Designing a nanobody against a Bacteroidota response regulator receiver domain-containing protein

Target sequence: MLYHNILLIDDDEDDLEIFQAALQSVTSSVECKTFVKASEALLKLTSKTLIPDLIFLDLNMPVISGQEFLMTIKKDEFLRDIPVIVFSTSSSSRTAEEARNLGAHAFVTKPDNFEDFKRILKSYLGLS

Starting nanobody, numbered sequentially rather than by an antibody scheme: QVQLVESGGGSVQAGGSLRLSCAASGSTSGIANMAWFRQAPGKGREGVAVINLLIYYADAVKGRFTISQDNAKNTLYLQMNSLKPEDTAMYYCAALDFPSVGDGAFFPEMYDYWGQGTQVTVSS

Folding the sequences together gives this model.
């Protein structure tokens, strides 16, 4: 029920820092690995070097988009069961619908305040 | 199938209050988001309030409207205080079985289930 090993994929280093700060403020028992490149994350996942139980994914990334990452993960027999929460800086009905159709567990517009970030993390990590 | 039935609409003078209800029935266990939308004549549907993991309000109603939910009764409520003529619209209850949080919760095209609507009319 409680997630222990999460993966965050986002090419924006400021967003990575904010996420990690929010995570540290709500828990000390969850390990978080971060990647700025989806291709590095895919290599670690397919080689089983990383075995996360939850993935947070930004869709707007260079080279390999978040959509491509999500499609790749959901086609894999072993990786497709890992829940993927899409975190997006801009919201549009197209982006949210794409996340849903590609098999994301949830679509989240990145909050603009730290307290909402903490509330969202507590909810998805089962900490409330 | 999920069925949504709104009630509580009516006419009220500006400054007044109304409380809308939305009863959900059917296969409700998979619903992640419940929301109120409204549509004024000649306009598209716009989000008013959403409840899921968090509660979100449109800027135009913040501080005046309160969304709440009674899970035991599968009923969604919208308490509308300090009503203004620009709040005049058909109000719709909507439900979605995919968690969508933040601004993304206000996309009407994402919602799978809709009620028939209840009219709210605010006279000056």
């Amino acid at each position: 029920m409680l997630y222990h090993n999460i993966l965050l994929i986002d090419d924006d280093e400021d967003d990575l820092e904010i996420f990690q700060a929010a995570l540290q403020s709500v828990t000390s028992s969850v390990e978080c690995k971060t990647f700025v490149k989806a291709s590095e994350a895919l290599l670690k996942l397919t080689s089983k070097t990383l075995i996360p139980d939850l993935i947070f994914l930004d869709l707007n990334m260079p080279v390999i988009s978040g959509q491509e990452f999500l499609m790749t993960i959901k086609k894999d027999e072993f990786l497709r069961d890992i829940p993927v929460i899409v975190f997006s800086t801009s919201s549009s009905s197209r982006t949210a619908e794409e996340a849903r159709n590609l098999g994301a567990h949830a679509f989240v517009t990145k909050p603009d305040n730290f307290e909402d970030f903490k509330r969202i993390l507590k909810s998805y990590l089962g900490l409330s | 199938q999920v069925q949504l039935v709104e009630s509580g609409g009516g006419s009220v003078q500006a400054g007044g209050s109304l409380r809308l209800s939305c009863a959900a029935s059917g296969s409700t266990s998979g619903i992640a988001n419940m929301a109120w939308f409204r549509q004024a004549p000649g306009k598209g549907r716009e989000g008013v309030a959403v409840i899921n993991l968090l509660i979100y309000y449109a800027d135009a109603v913040k501080g005046r409207f309160t969304i709440s939910q009674d899970n035991a009764k599968n009923t969604l409520y919208l308490q509308m205080n300090s009503l203004k003529p620009e709040d005049t619209a058909m109000y719709y209850c909507a439900a979605l079985d995919f968690p969508s949080v933040g601004d993304g919760a206000f996309f009407p095209e994402m919602y799978d289930y809709w009620g028939q609507g209840t009219q709210v009319t605010v006279s000056s």

Every structure and every effect on binding described here comes from computation, not experiment.

Design 1. The D112G variant should bind about as well as the starting nanobody, our first reference. In the binder's CDR3 loop, D112 forms a salt bridge with target R100, whereas glycine makes no steady contact. That charge pair therefore seems dispensable, but with nothing gained, D112 stays.

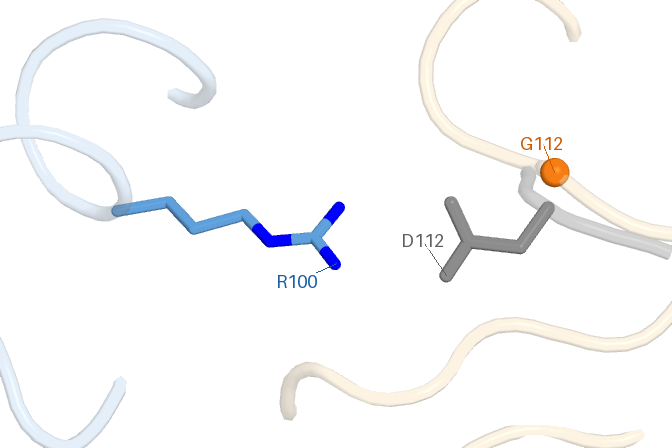
D112G beside target R100, with the old side chain gray, the new one orange and the target blue. Throughout, dashed lines are the polar contacts of just the one model drawn; only those that persist from model to model count as bonds in the text.

Design 2. As a result of P99L and F107D in CDR3, predicted affinity increases. L99 keeps proline's packing against target A106 and backbone hydrogen bond with target F107, and also reaches target Y124. Binder D107 trades the ring's packing along target S91, S92, S93 and A96 for a hydrogen bond and packing with S93, which binder E109 releases. Either added hydrophobic contact or the new polar pairing could be responsible. This becomes the reference.

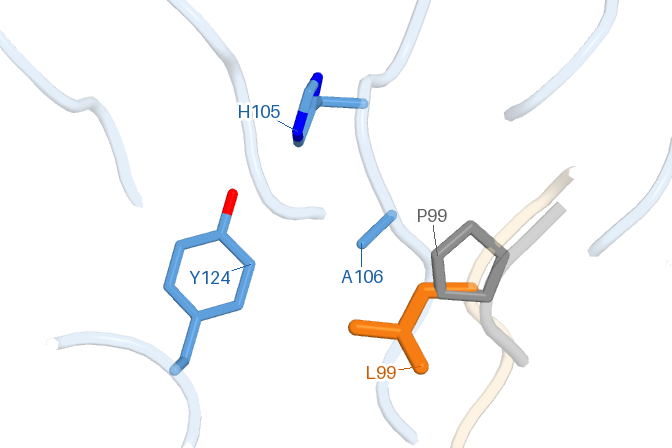
P99L with target H105, A106 and Y124.

Design 3. Next is L54I in CDR2, which is predicted to reduce binding. Leucine lies against target helix residues D116, R119 and I120, but isoleucine touches only R119. Branching closer to the backbone probably fits this surface less well, despite the identical size. L54 stays.

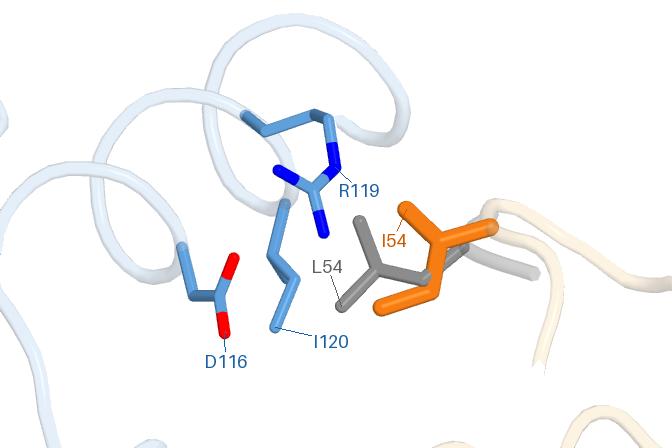
L54I with target D116, R119 and I120.

Design 4. Once V101M and G104L are made in CDR3, the binder is expected to grip more loosely than the reference. M101 preserves valine's contacts. L104 gains packing against target S91, S92, S93 and F107, but glycine's backbone hydrogen bond to S91 disappears, as does binder D107's hold on S93. Added bulk may displace the loop, although neither substitution is tested alone. Both are dropped.

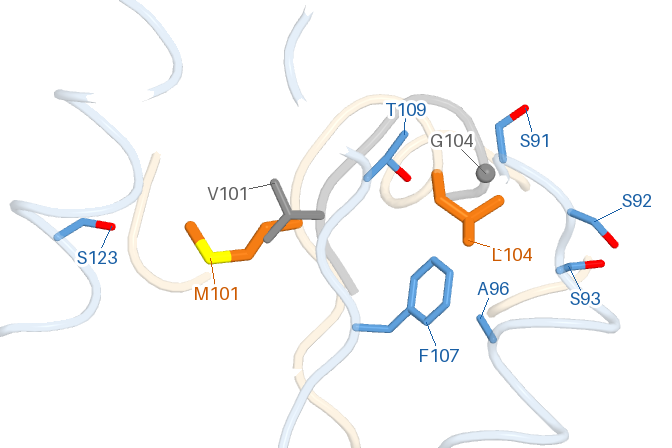
V101M and G104L with target residues including S91, S93, F107 and T109.

Design 5. The F98Y variant should bind far less tightly than the reference. F98 in CDR3 nestles against target R100, H105, A106 and F107; with tyrosine, the binder cannot be placed reliably. The site may have no room or polar partner for the added hydroxyl, but there are no dependable new contacts to confirm this. F98 stays.

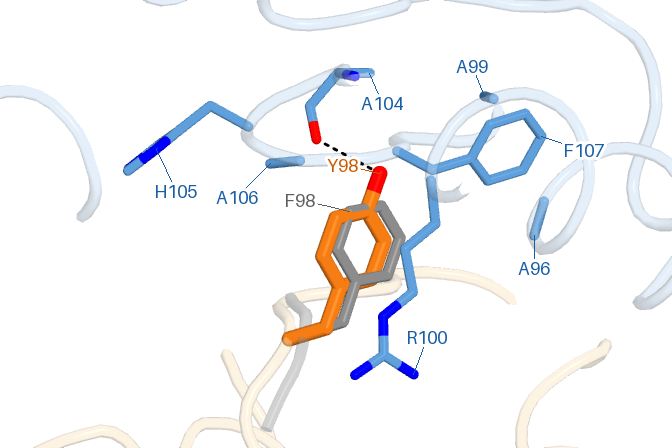
F98Y with target residues including R100, H105, A106 and F107.

Design 6. As a result of S100L in CDR3, modelled affinity rises. Serine only grazes target A96 and F107, while leucine packs against the F107 ring, and binder M110 gains contact with target E97. A larger nonpolar side chain plausibly covers the aromatic surface better. This design becomes the reference.

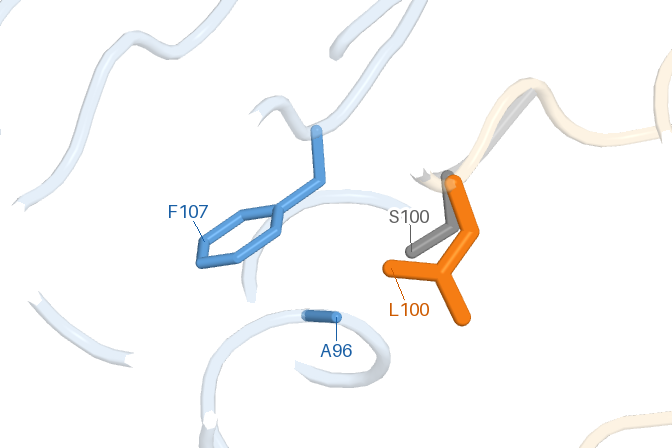
S100L with target A96 and F107.

Design 7. For F106Y in CDR3, the prediction is essentially unchanged binding. Neither ring makes a lasting contact with the target, which probably explains why a hydroxyl matters so little here. The reference keeps F106.

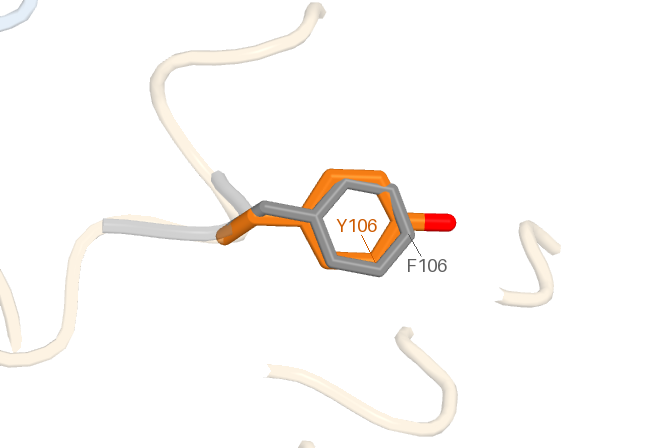
F106Y, with no target residue near enough to draw.

Design 8. Once L53Y in CDR2 and F98R in CDR3 are made, the binder is expected to grip far more loosely. In the reference, L53 rests against target I120, S123 and Y124, and F98 against target R100 and H105 through F107. The variant yields no trustworthy arrangement. A positive charge near target R100 could be unfavorable, as could a bulkier residue 53, and the two effects cannot be separated. Neither is kept.

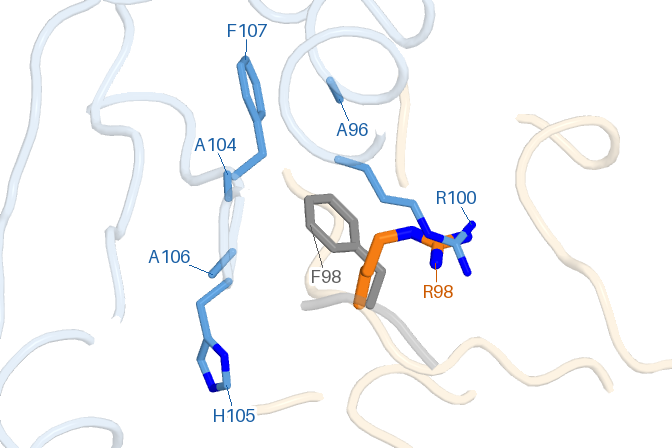
F98R laid onto the earlier design's pose, with target residues including R100, H105, A106 and F107.

Design 9. The variant carrying L54F in CDR2 and M110L in CDR3 should bind far less tightly than the reference. F54 still meets target D116, R119 and I120. L110 retains methionine's packing with target S93 and E97, and even adds a backbone hydrogen bond to target R100. These contacts do not explain the loss. The reference stands.

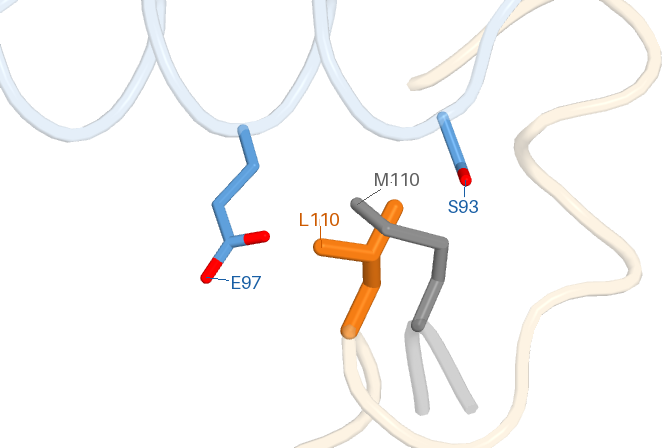
M110L with target S93 and E97.

Design 10. With L54F alone, predicted affinity decreases. The ring touches the same three target residues as leucine, so shape may matter here, as with isoleucine. The loss is smaller than in design 9, suggesting that M110L adds a penalty, at least alongside F54. L54 again stays.

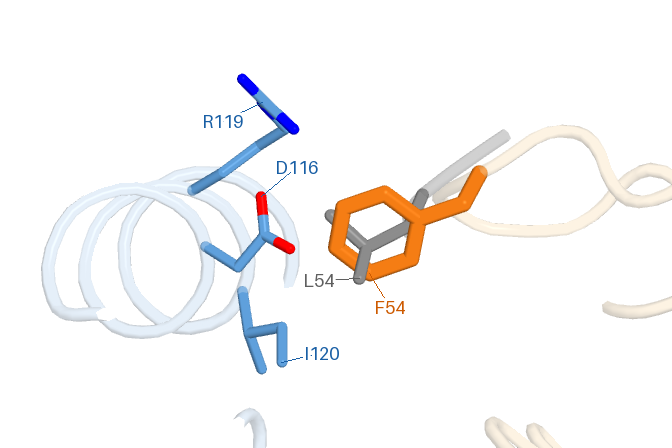
L54F with target D116, R119 and I120.

Design 11. Next is L96E in CDR3, predicted to weaken binding. Leucine only brushes target R100. Glutamate forms a salt bridge with it, but binder D97 loses its own, so one charge pair merely replaces another. The cost may lie in giving up leucine's nonpolar bulk. L96 is retained.

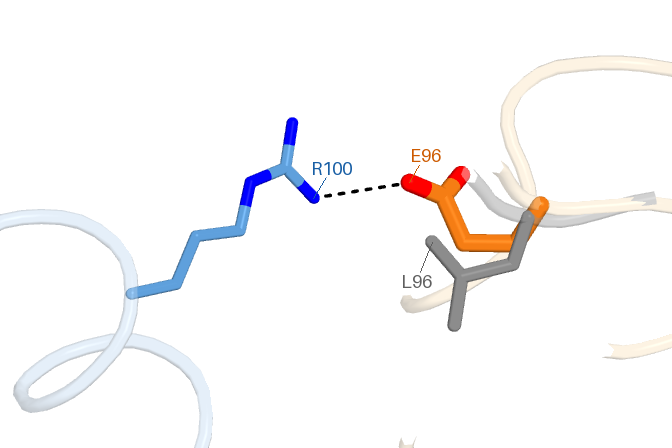
L96E with target R100.

Design 12. Once L53D in CDR2 and D112L in CDR3 are made, the modelled grip is far looser. L53 had packed against target I120, S123 and Y124, and D112 had paired with target R100; now no reliable complex emerges. Since design 1 tolerates losing that pair, a charge on the largely hydrophobic helix patch is the likelier cause, though it is not isolated. Both are discarded.

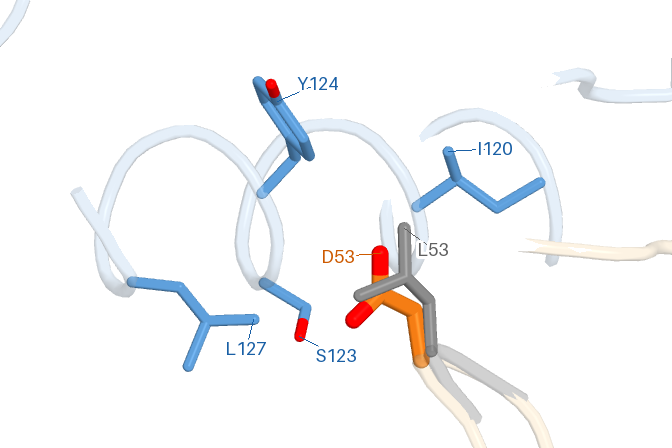
L53D laid onto the earlier design's pose, with target I120, S123, Y124 and L127.

Design 13. The variant with D97E and V101A in CDR3 should bind about as well as the reference. E97 loses aspartate's salt bridge and scarcely meets target R100. A101 keeps valine's backbone hydrogen bonds with target F107 and T109 and its packing against V108. Backbone pairing may matter more than side-chain size here, although opposing effects could cancel. The reference is unchanged.

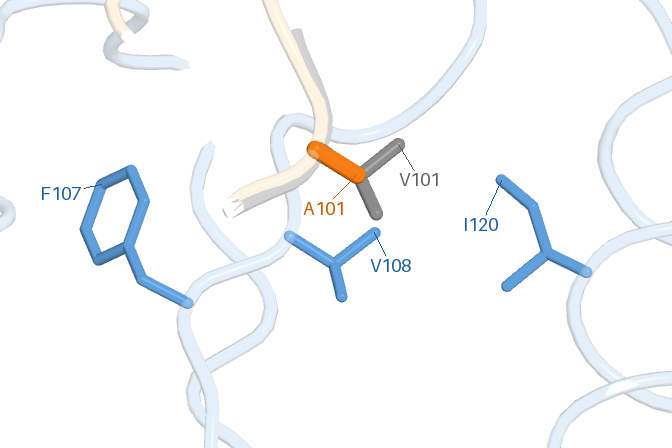
V101A with target F107, V108 and I120.

Design 14. As a result of L96S in CDR3, computed affinity falls. Both residues make only glancing contact with target R100, and binder L100 even gains target A96, so the contacts offer no explanation. With both polar replacements faring worse, leucine may help support the loop's shape. L96 stays.

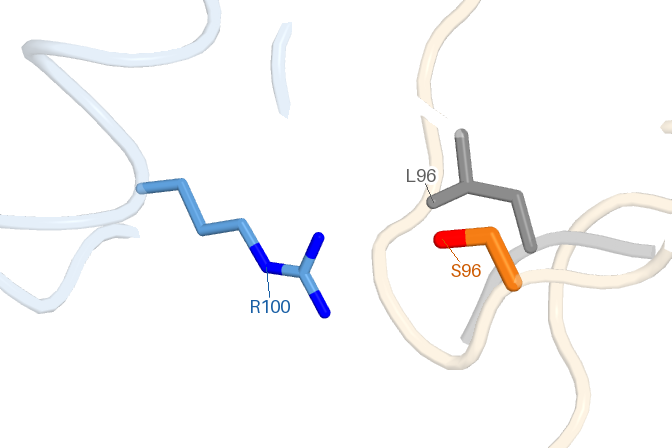
L96S with target R100.

Design 15. For T28I in CDR1 with D97L in CDR3, the prediction is stronger binding. Binder position 28 has no steady target contact before or after. L97 gives up the salt bridge and only skims target R100, while binder L100 gains packing against target A96. That gain also appears in designs 11 and 14, so it is not a sufficient explanation. Neither substitution can be credited alone, and both enter the new reference.

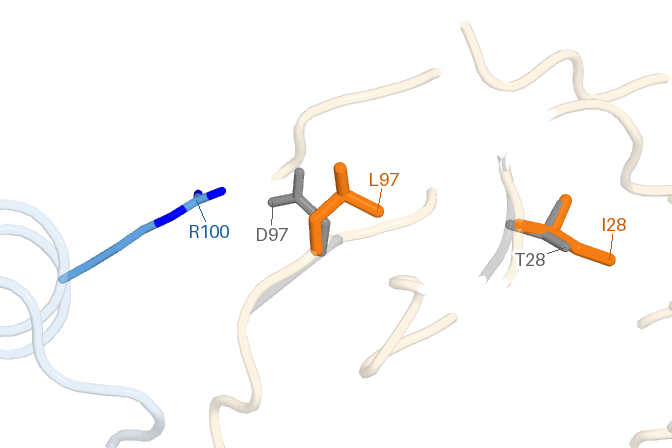
D97L and T28I, with target R100.

Design 16. Once D107E and M110H are made in CDR3, the binder is expected to grip more loosely. The longer E107 loses aspartate's hydrogen bond to target S93. H110 hydrogen-bonds to target S93 and E97 but lacks methionine's contact with A96. Binder L100 also leaves target A96, and binder G104 loses its backbone bond to target S91. The new bonds seem not to repay these losses, and neither substitution is kept.

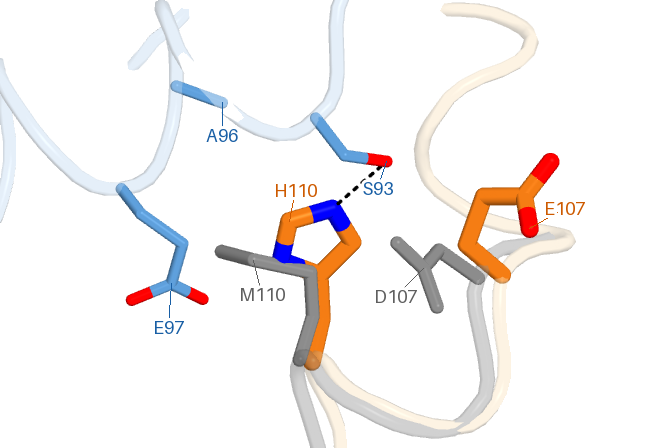
M110H and D107E with target S93, A96 and E97.

The best overall is design 15, which carries T28I, D97L, P99L, S100L and F107D. Its interface is modelled confidently, and it is predicted to bind far better than the start.

Final sequence: QVQLVESGGGSVQAGGSLRLSCAASGSISGIANMAWFRQAPGKGREGVAVINLLIYYADAVKGRFTISQDNAKNTLYLQMNSLKPEDTAMYYCAALLFLLVGDGAFDPEMYDYWGQGTQVTVSS

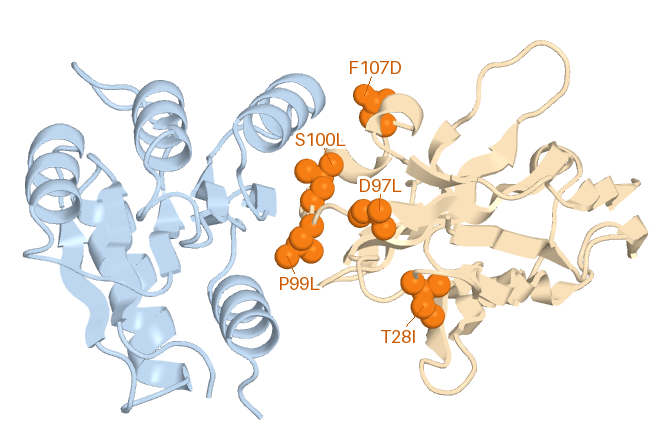
The final complex, with the target pale blue, the binder pale orange and side chains that differ from the start as orange spheres.

Against this target, the predictions favor a hydrophobic CDR3 stretch whose backbone, at binder positions 99 and 101, pairs with the target strand at F107 and T109. They favor phenylalanine at 98, leucine at 100 and a compact residue at 101. Leucine at 99 and aspartate at 107 are favored as a pair, as are I28 and L97. In CDR2, leucines at 53 and 54 suit the target helix from D116 to Y124, while binder G104, D107 and M110 cover target S91, S93, A96 and E97.

The predictions disfavor tyrosine at binder 98, isoleucine or phenylalanine at 54, and polar residues at 96. Paired substitutions also caution against charge or bulk at 53, bulk at 104 and replacing M110. Salt bridges to target R100 appear optional, so well-fitted nonpolar side chains and intact backbone hydrogen bonds come first.